# Reshaping a minibinder against PhoU

The target is the phosphate-specific transport system accessory protein PhoU from Spirochaetota.

Target sequence: MREHFNKEMDELNQEILKMGTLVQESLRKAIEALEDKDSASAKKIIADDERINVLQQEIEDRCAALIAREQPVASDLRRIITVLKIVSNLERIGDHSVHMAKTTIRIANQNSLDPIIHMLPSMAEIGISMVGDALTALLNSDTEKAREISKRDDQIDDFRNRLFHEVIVYMKNNPDIIPQATDLLFIIRFLERLGDHVTNICEWIVFSNTGKHEELNR

Starting binder sequence: MKEEEKVIKFEGIIMKLIQGALKLVFDFYDENPDLIDYDELRQKLINFNYDLMKKWDEEEEKAKKQ

Folding the sequences together gives this model.
Amino acid sequence: MREHFNKEMDELNQEILKMGTLVQESLRKAIEALEDKDSASAKKIIADDERINVLQQEIEDRCAALIAREQPVASDLRRIITVLKIVSNLERIGDHSVHMAKTTIRIANQNSLDPIIHMLPSMAEIGISMVGDALTALLNSDTEKAREISKRDDQIDDFRNRLFHEVIVYMKNNPDIIPQATDLLFIIRFLERLGDHVTNICEWIVFSNTGKHEELNR
Amino acid sequence: MKEEEKVIKFEGIIMKLIQGALKLVFDFYDENPDLIDYDELRQKLINFNYDLMKKWDEEEEKAKKQ
Repeated sequence: MREHFNKEMDELNQEILKMGTLVQESLRKAIEALEDKDSASAKKIIADDERINVLQQEIEDRCAALIAREQPVASDLRRIITVLKIVSNLERIGDHSVHMAKTTIRIANQNSLDPIIHMLPSMAEIGISMVGDALTALLNSDTEKAREISKRDDQIDDFRNRLFHEVIVYMKNNPDIIPQATDLLFIIRFLERLGDHVTNICEWIVFSNTGKHEELNR
Repeated sequence: MKEEEKVIKFEGIIMKLIQGALKLVFDFYDENPDLIDYDELRQKLINFNYDLMKKWDEEEEKAKKQ
């Protein structure tokens, strides 16, 4: 019975890794579509979000079935709760990709923001790499790595400050583009939130491994 | 104080205030995602930014006349 529970948890962790890979791909495609003003790719990203939602539901259903069958207590229940919390954070990151894709469609005809848009891939890659590293830390039960990953959020915050400054200056000098510039502020915020969502994931990894709730990057 | 120096100092203060206000709005929305629809928040922020840029222009013009 104990061996079967651990096998089920390993399978759940593999499904989380699959979901994280889909989320990383969605984020990369969303930034690429924004840079290229590619409305067709943006529509595909929005449509493909269903794959992420289906996988989330499947993981949640497997967690419920595992609880019902095994009636886990203490650390075993803590591991399942951790899976549910990580999946929730990954879904939030997927929602950000969808919002960025919708913005791409909305601003496809606008070129005046291109200098700022071309800075976004560097900011996005920090968050995307944090997702991948956090999931690796989950699979390896690496509490120390989870603590270190959350510190990279400071680099994202620095990008947000710079990019908000650039957008605000642009709005001041170009009031006709304020709606599109406002859309870009939302994208910059979504990219900043990647750091927050990964930090939450890292907190749950630490909780799963140690039983302690630690606030990371505070 | 020279007029150009007064305007530059004023712009720095306004920039810090605008960035702080945007951060507060985004933080509040993120903590209360069910309170307001995304499209409604987007439109409110567009209107807010129009009003801010207009007010910034007006205060800048006053500073130049003094």

All structures and all gains or losses in binding described here are computed predictions, untested by experiment.

## Mutant 1

Q: What happens with F26Q in the binder's first helix and D57N in its second?

A: The pair is predicted to be tolerated, with no clear gain, so the starting design stays. Gln26 gives up hydrophobic contact with the target's Phe164 and Leu185 but hydrogen-bonds to Arg189 and the Phe186 backbone. Asn57 replaces a salt bridge to target Lys172 with hydrogen bonds. The new bonds may offset the losses.

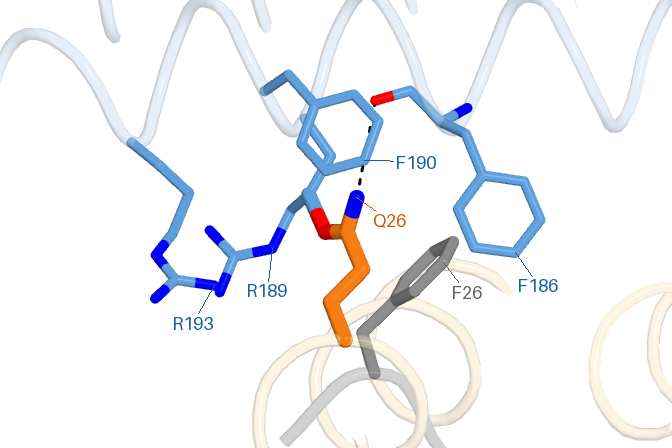
F26Q near target Phe186 and Arg189, with the old binder overlaid on the new pose, the old side chain gray, the new one orange and target residues blue. Each close-up shows one of several predicted models, with close polar atoms joined by dashes; the text counts only contacts that most of the models share.

## Mutant 2

Q: How do the second-helix substitutions D39Y and W56Q fare?

A: The modelled interaction gets much weaker. Binder position 39 only grazes target Arg106 before and after, and Gln56 rests against target Lys172 as the tryptophan does. Losing the broad indole surface may matter, but the contacts do not explain so large a drop.

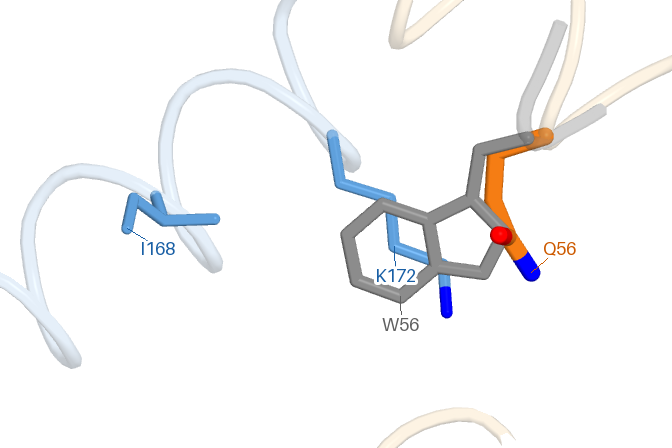
W56Q beside target Ile168 and Lys172.

## Mutant 3

Q: What about K23E in the first helix with E60W in the second?

A: This mutant comes out about level in the prediction and is not kept. Whereas Lys23 hardly reaches target Arg160, Glu23 forms salt bridges with both Arg160 and Arg189. However, it also approaches the target's negative Glu192, and Trp60 forfeits a salt bridge to target Lys172, so the effects may cancel.

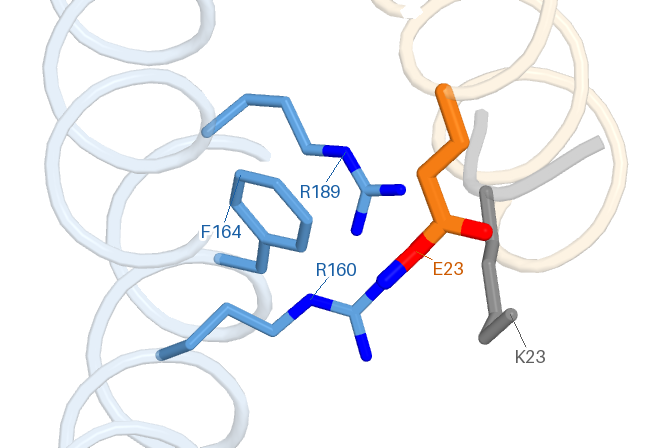
K23E among target Arg160, Phe164 and Arg189.

## Mutant 4

Q: What follows from Q19H and M53D, one in each helix?

A: The result is expected to be a far weaker binder. His19 settles against target Phe164, but Asp53 loses the methionine's contacts with target Met171 and Lys172, retaining only Ile178. A short, charged side chain probably suits this largely hydrophobic patch poorly, though either substitution could contribute.

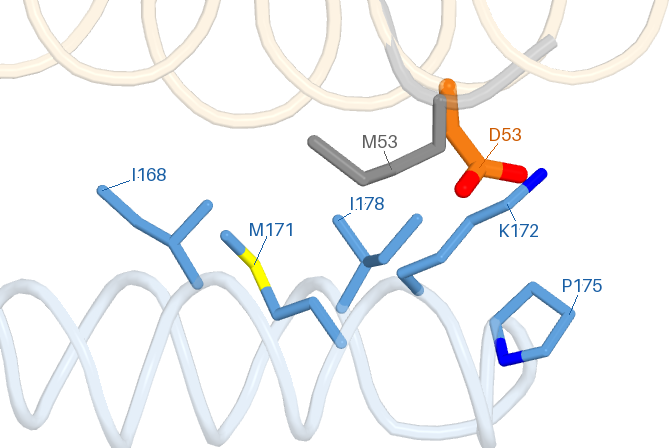
M53D facing target Met171, Lys172 and Ile178.

## Mutant 5

Q: How does the design respond to R42D and Y50V in the second helix?

A: They are predicted to be severely damaging. In the starting design, Arg42 pairs with target Asp183, while Tyr50 lies on target Ile178 and Pro179. Asp42 might repel Asp183, but the mutant cannot be placed reliably, so its contacts are unknown.

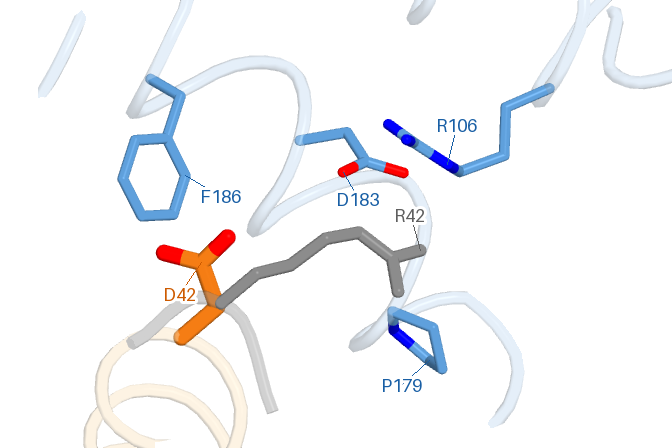
R42D overlaid on the earlier design's pose, near target Arg106, Asp183 and Phe186.

## Mutant 6

Q: What does pairing Q19S with W56Q do?

A: The mutant comes out far behind in the prediction. Binder position 19 still only brushes the target, and Gln56 still meets target Lys172, so the contacts offer little explanation. Mutant 2 shares W56Q, which casts suspicion on losing the tryptophan without isolating that cause.

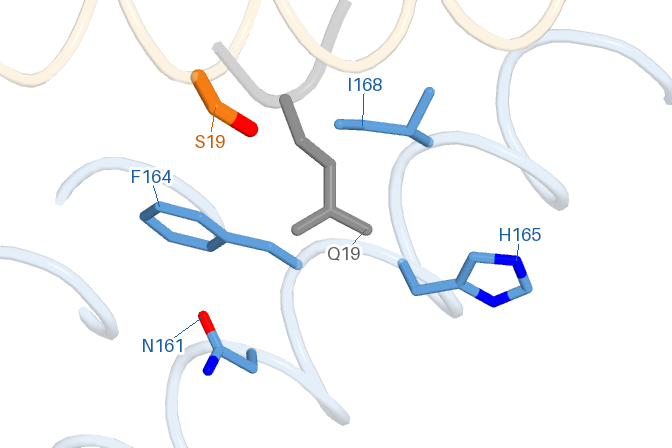
Q19S near target Phe164, His165 and Ile168.

## Mutant 7

Q: What is the effect of K23F together with Y50K?

A: The modelled interaction gets stronger, making this the best design so far, and both substitutions carry forward. Unlike the lysine it replaces, Phe23 nestles against target Arg160, Phe164 and Arg189. An aromatic ring plausibly suits that site, since it can lie against both another ring and the flat ends of arginines. Lys50 preserves the tyrosine's contacts with target Ile178 and Pro179, and its share of the gain is unknown.

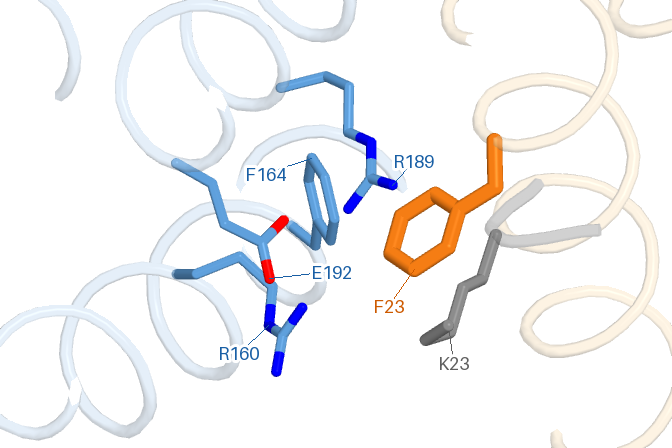
K23F amid target Arg160, Phe164, Arg189 and Glu192.

## Mutant 8

Q: Where do Y29F in the first helix and N49I and K50F in the second lead?

A: They leave the mutant behind the best design so far in the prediction. Without its hydroxyl, binder residue 29 loses hydrogen bonds to target Asp95 and His99 and makes no lasting contact. Ile49 exchanges a hydrogen bond to target Thr182 for nonpolar packing, while Phe50 keeps the lysine's partners. The lost hydrogen bonds are a plausible cost.

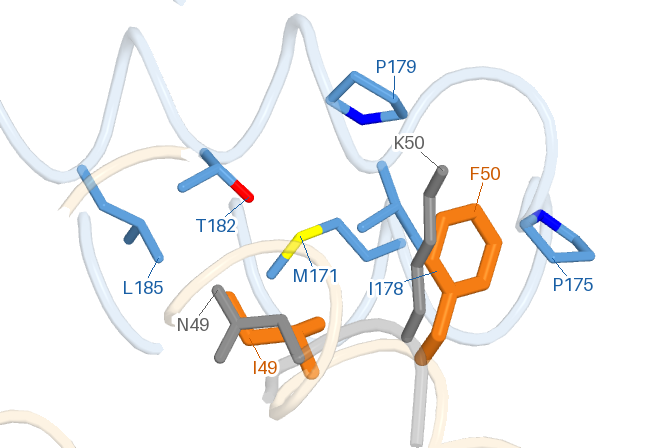
N49I and K50F by target Met171, Ile178, Pro179 and Thr182.

## Mutant 9

Q: What happens when F26Q accompanies R42W?

A: A much weaker binder is expected. Gln26 again hydrogen-bonds to target Arg189 and the Phe186 backbone, but lacks the ring's contacts with His96 and Arg193. Trp42 touches target Asp183 without forming a salt bridge. Since F26Q is tolerated in mutant 1, R42W seems the likelier cause, although the backgrounds differ.

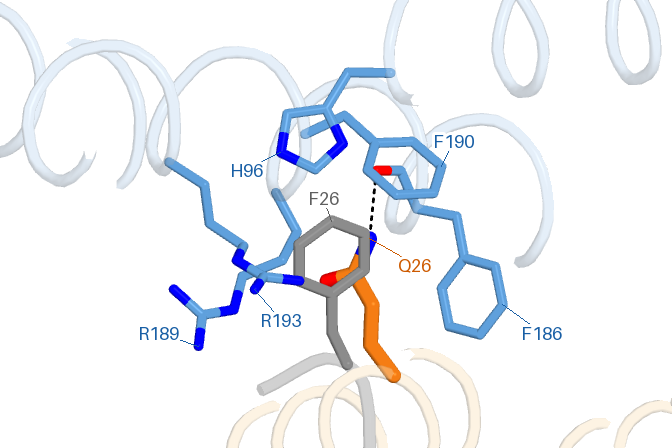
F26Q with target His96, Phe186, Arg189 and Arg193.

## Mutant 10

Q: How do I18Y, P33Q and R42Y, spanning both helices and the loop, work out?

A: The modelled interaction weakens sharply. Beforehand, binder Ile18 rests on target Ile168, Pro33 on target Arg92, and Arg42 pairs with target Asp183. No dependable bound arrangement emerges for the mutant, so the loss cannot be traced to a particular contact.

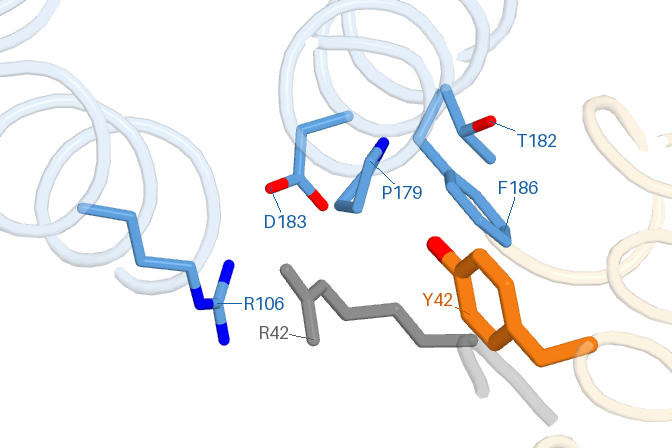
R42Y superimposed on the earlier design's pose, beside target Arg106, Asp183 and Phe186.

## Mutant 11

Q: What comes of placing an alanine in each helix with F26A and L45A?

A: The pair is predicted to be advantageous and joins the best design so far. Ala26 still touches target Phe186 and Arg189, and Ala45 still touches Phe186, though both shed other contacts. Binder Tyr29 and Tyr38 now reach target Phe190, and binder Asp30 leans on target Arg193. The small, helix-favoring alanines may let their neighbors settle closer.

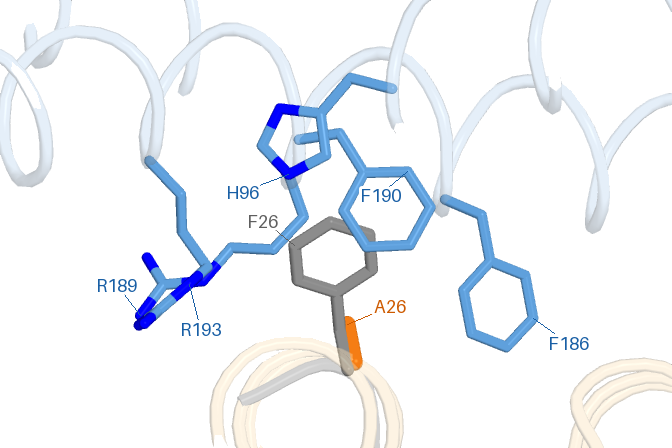
F26A opposite target Phe186, Arg189, Phe190 and Arg193.

## Mutant 12

Q: How do the adjacent second-helix substitutions L41Q and R42M perform?

A: They are predicted to be damaging. Gln41 loses the leucine's faint contact with target Phe186. Met42 lies against target Thr182, Asp183 and Phe186 but has no charge to pair with Asp183, suggesting that added packing does not make up for the salt bridge.

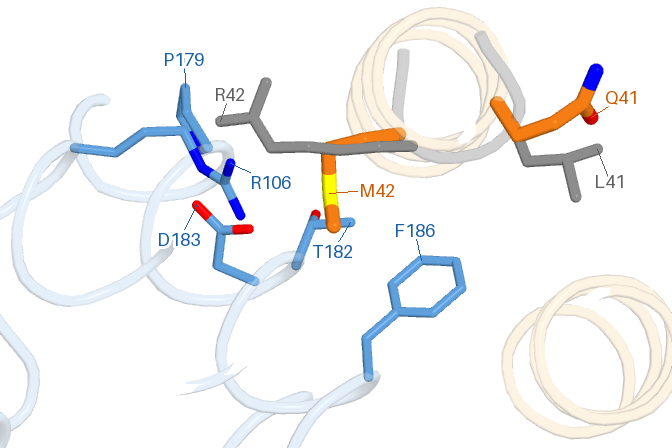
R42M and L41Q near target Thr182, Asp183 and Phe186.

## Mutant 13

Q: What do F23Y, R42Y and I46L do together?

A: The modelled interaction gets weaker. Tyr23 adds hydrogen bonds to target Arg160 and Glu192, Tyr42 bonds to the target's Pro179 backbone, and Leu46 trades target Thr182 for Ile178. Two lost salt bridges may outweigh the additions: binder Arg42 with target Asp183, and binder Asp39 with target Arg106.

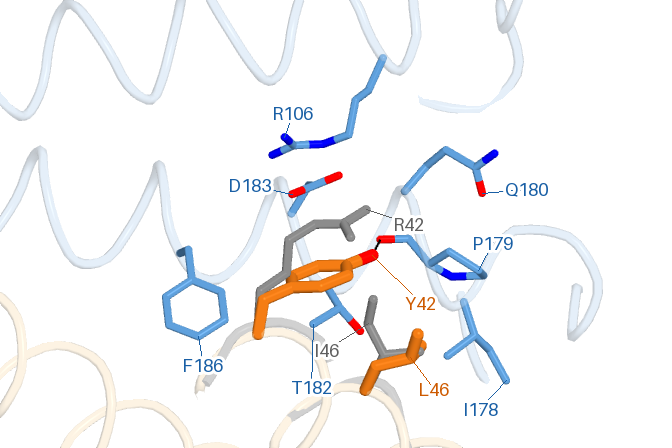
R42Y and I46L alongside target Ile178, Pro179, Thr182 and Asp183.

## Mutant 14

Q: What about D27E in the first helix and P33S in the loop?

A: This mutant falls behind in the prediction. Glu27 keeps the salt bridges to target Arg189 and Arg193, while Ser33 swaps the proline's packing on target Arg92 for a hydrogen bond. Nearby, binder Asp30 loses its salt bridge to Arg92 and binder Tyr29 its bond to target Asp95, so the cost may be indirect.

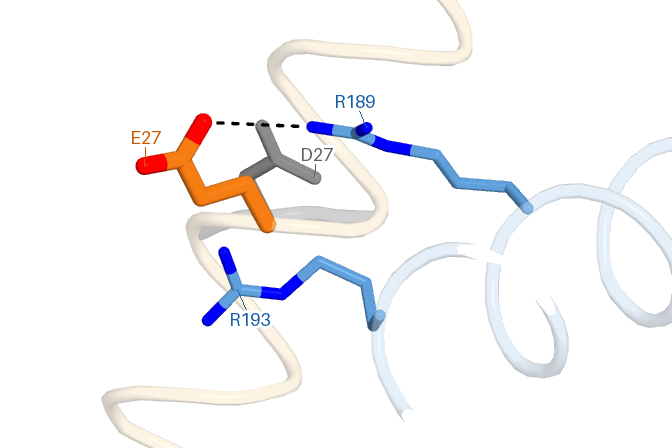
D27E next to target Arg189 and Arg193.

## Mutant 15

Q: What results from E11S and L22I in the first helix plus M53I in the second?

A: The mutant is expected to be a stronger binder and becomes the best design so far. Binder position 11 has no stable target contact in either form. Ile22 retains target Phe164, Leu185 and Phe186 but loses Arg189, and Ile53 retains target Lys172 and Ile178 but loses Met171. Both stay hydrophobic, yet the contacts do not explain the gain.

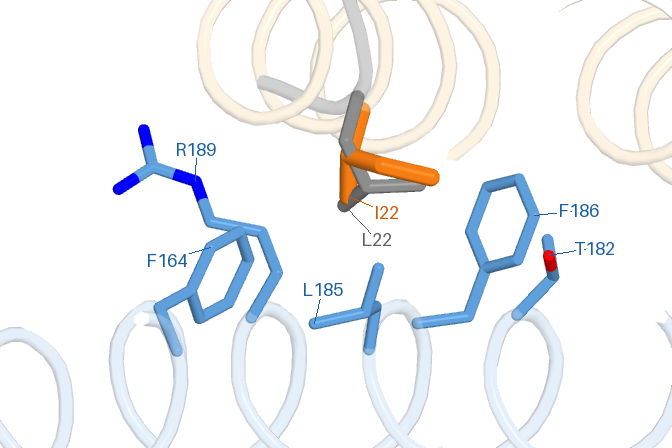
L22I against target Phe164, Leu185 and Phe186.

## Mutant 16

Q: How does the design take the first-helix substitutions Q19R and D30E?

A: Predicted binding weakens, and neither is kept. Arg19 replaces a hydrogen bond to target Arg160 with a close approach of positive charges. The longer Glu30 keeps hydrogen bonds to target His96 and His197 but loses the salt bridge to Arg92. Either change could be responsible.

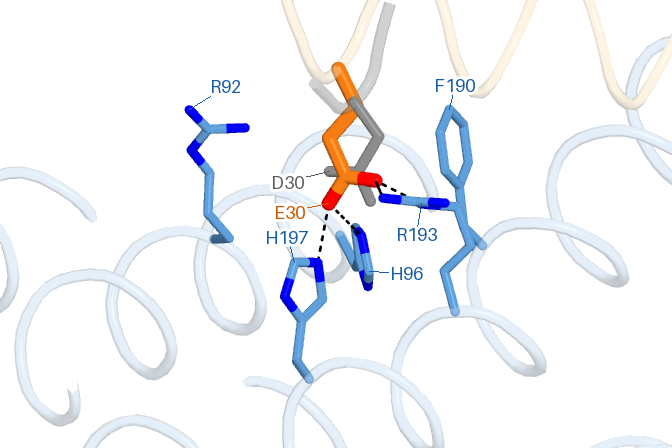
D30E among target Arg92, His96, Arg193 and His197.

## What the predictions favor

The overall best design is mutant 15, which carries E11S, L22I, K23F, F26A, L45A, Y50K and M53I. It is predicted to bind far more strongly than the start, with a confidently modelled interface.

Final sequence: MKEEEKVIKFSGIIMKLIQGAIFLVADFYDENPDLIDYDELRQKAINFNKDLIKKWDEEEEKAKKQ

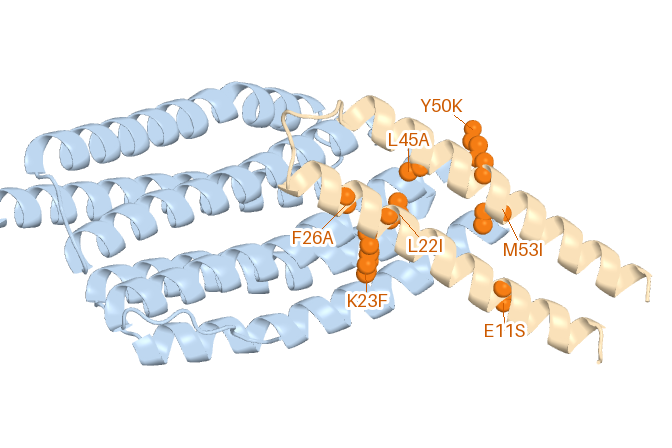
The final complex, with the target pale blue, the binder pale orange and side chains that differ from the start as orange spheres.

The predictions favor hydrophobic binder residues at 22 and 53, facing the target's Phe164, Leu185, Phe186 and Ile178, and phenylalanine at 23 against target Arg160, Phe164 and Arg189. Alanines suffice at 26 and 45 around target Phe186.

Around this core, they favor matched polar groups: binder Gln19 with target Arg160, Tyr29 with target Asp95 and His99, Asp27 and Asp30 with the target's arginines, and Arg42 with target Asp183.

Every mutant replacing binder Gln19, Arg42 or Trp56 comes out behind in the prediction, and an acid at 53 or loss of the Tyr29 hydroxyl also looks best avoided. Because substitutions always come in groups, each of these preferences remains an inference.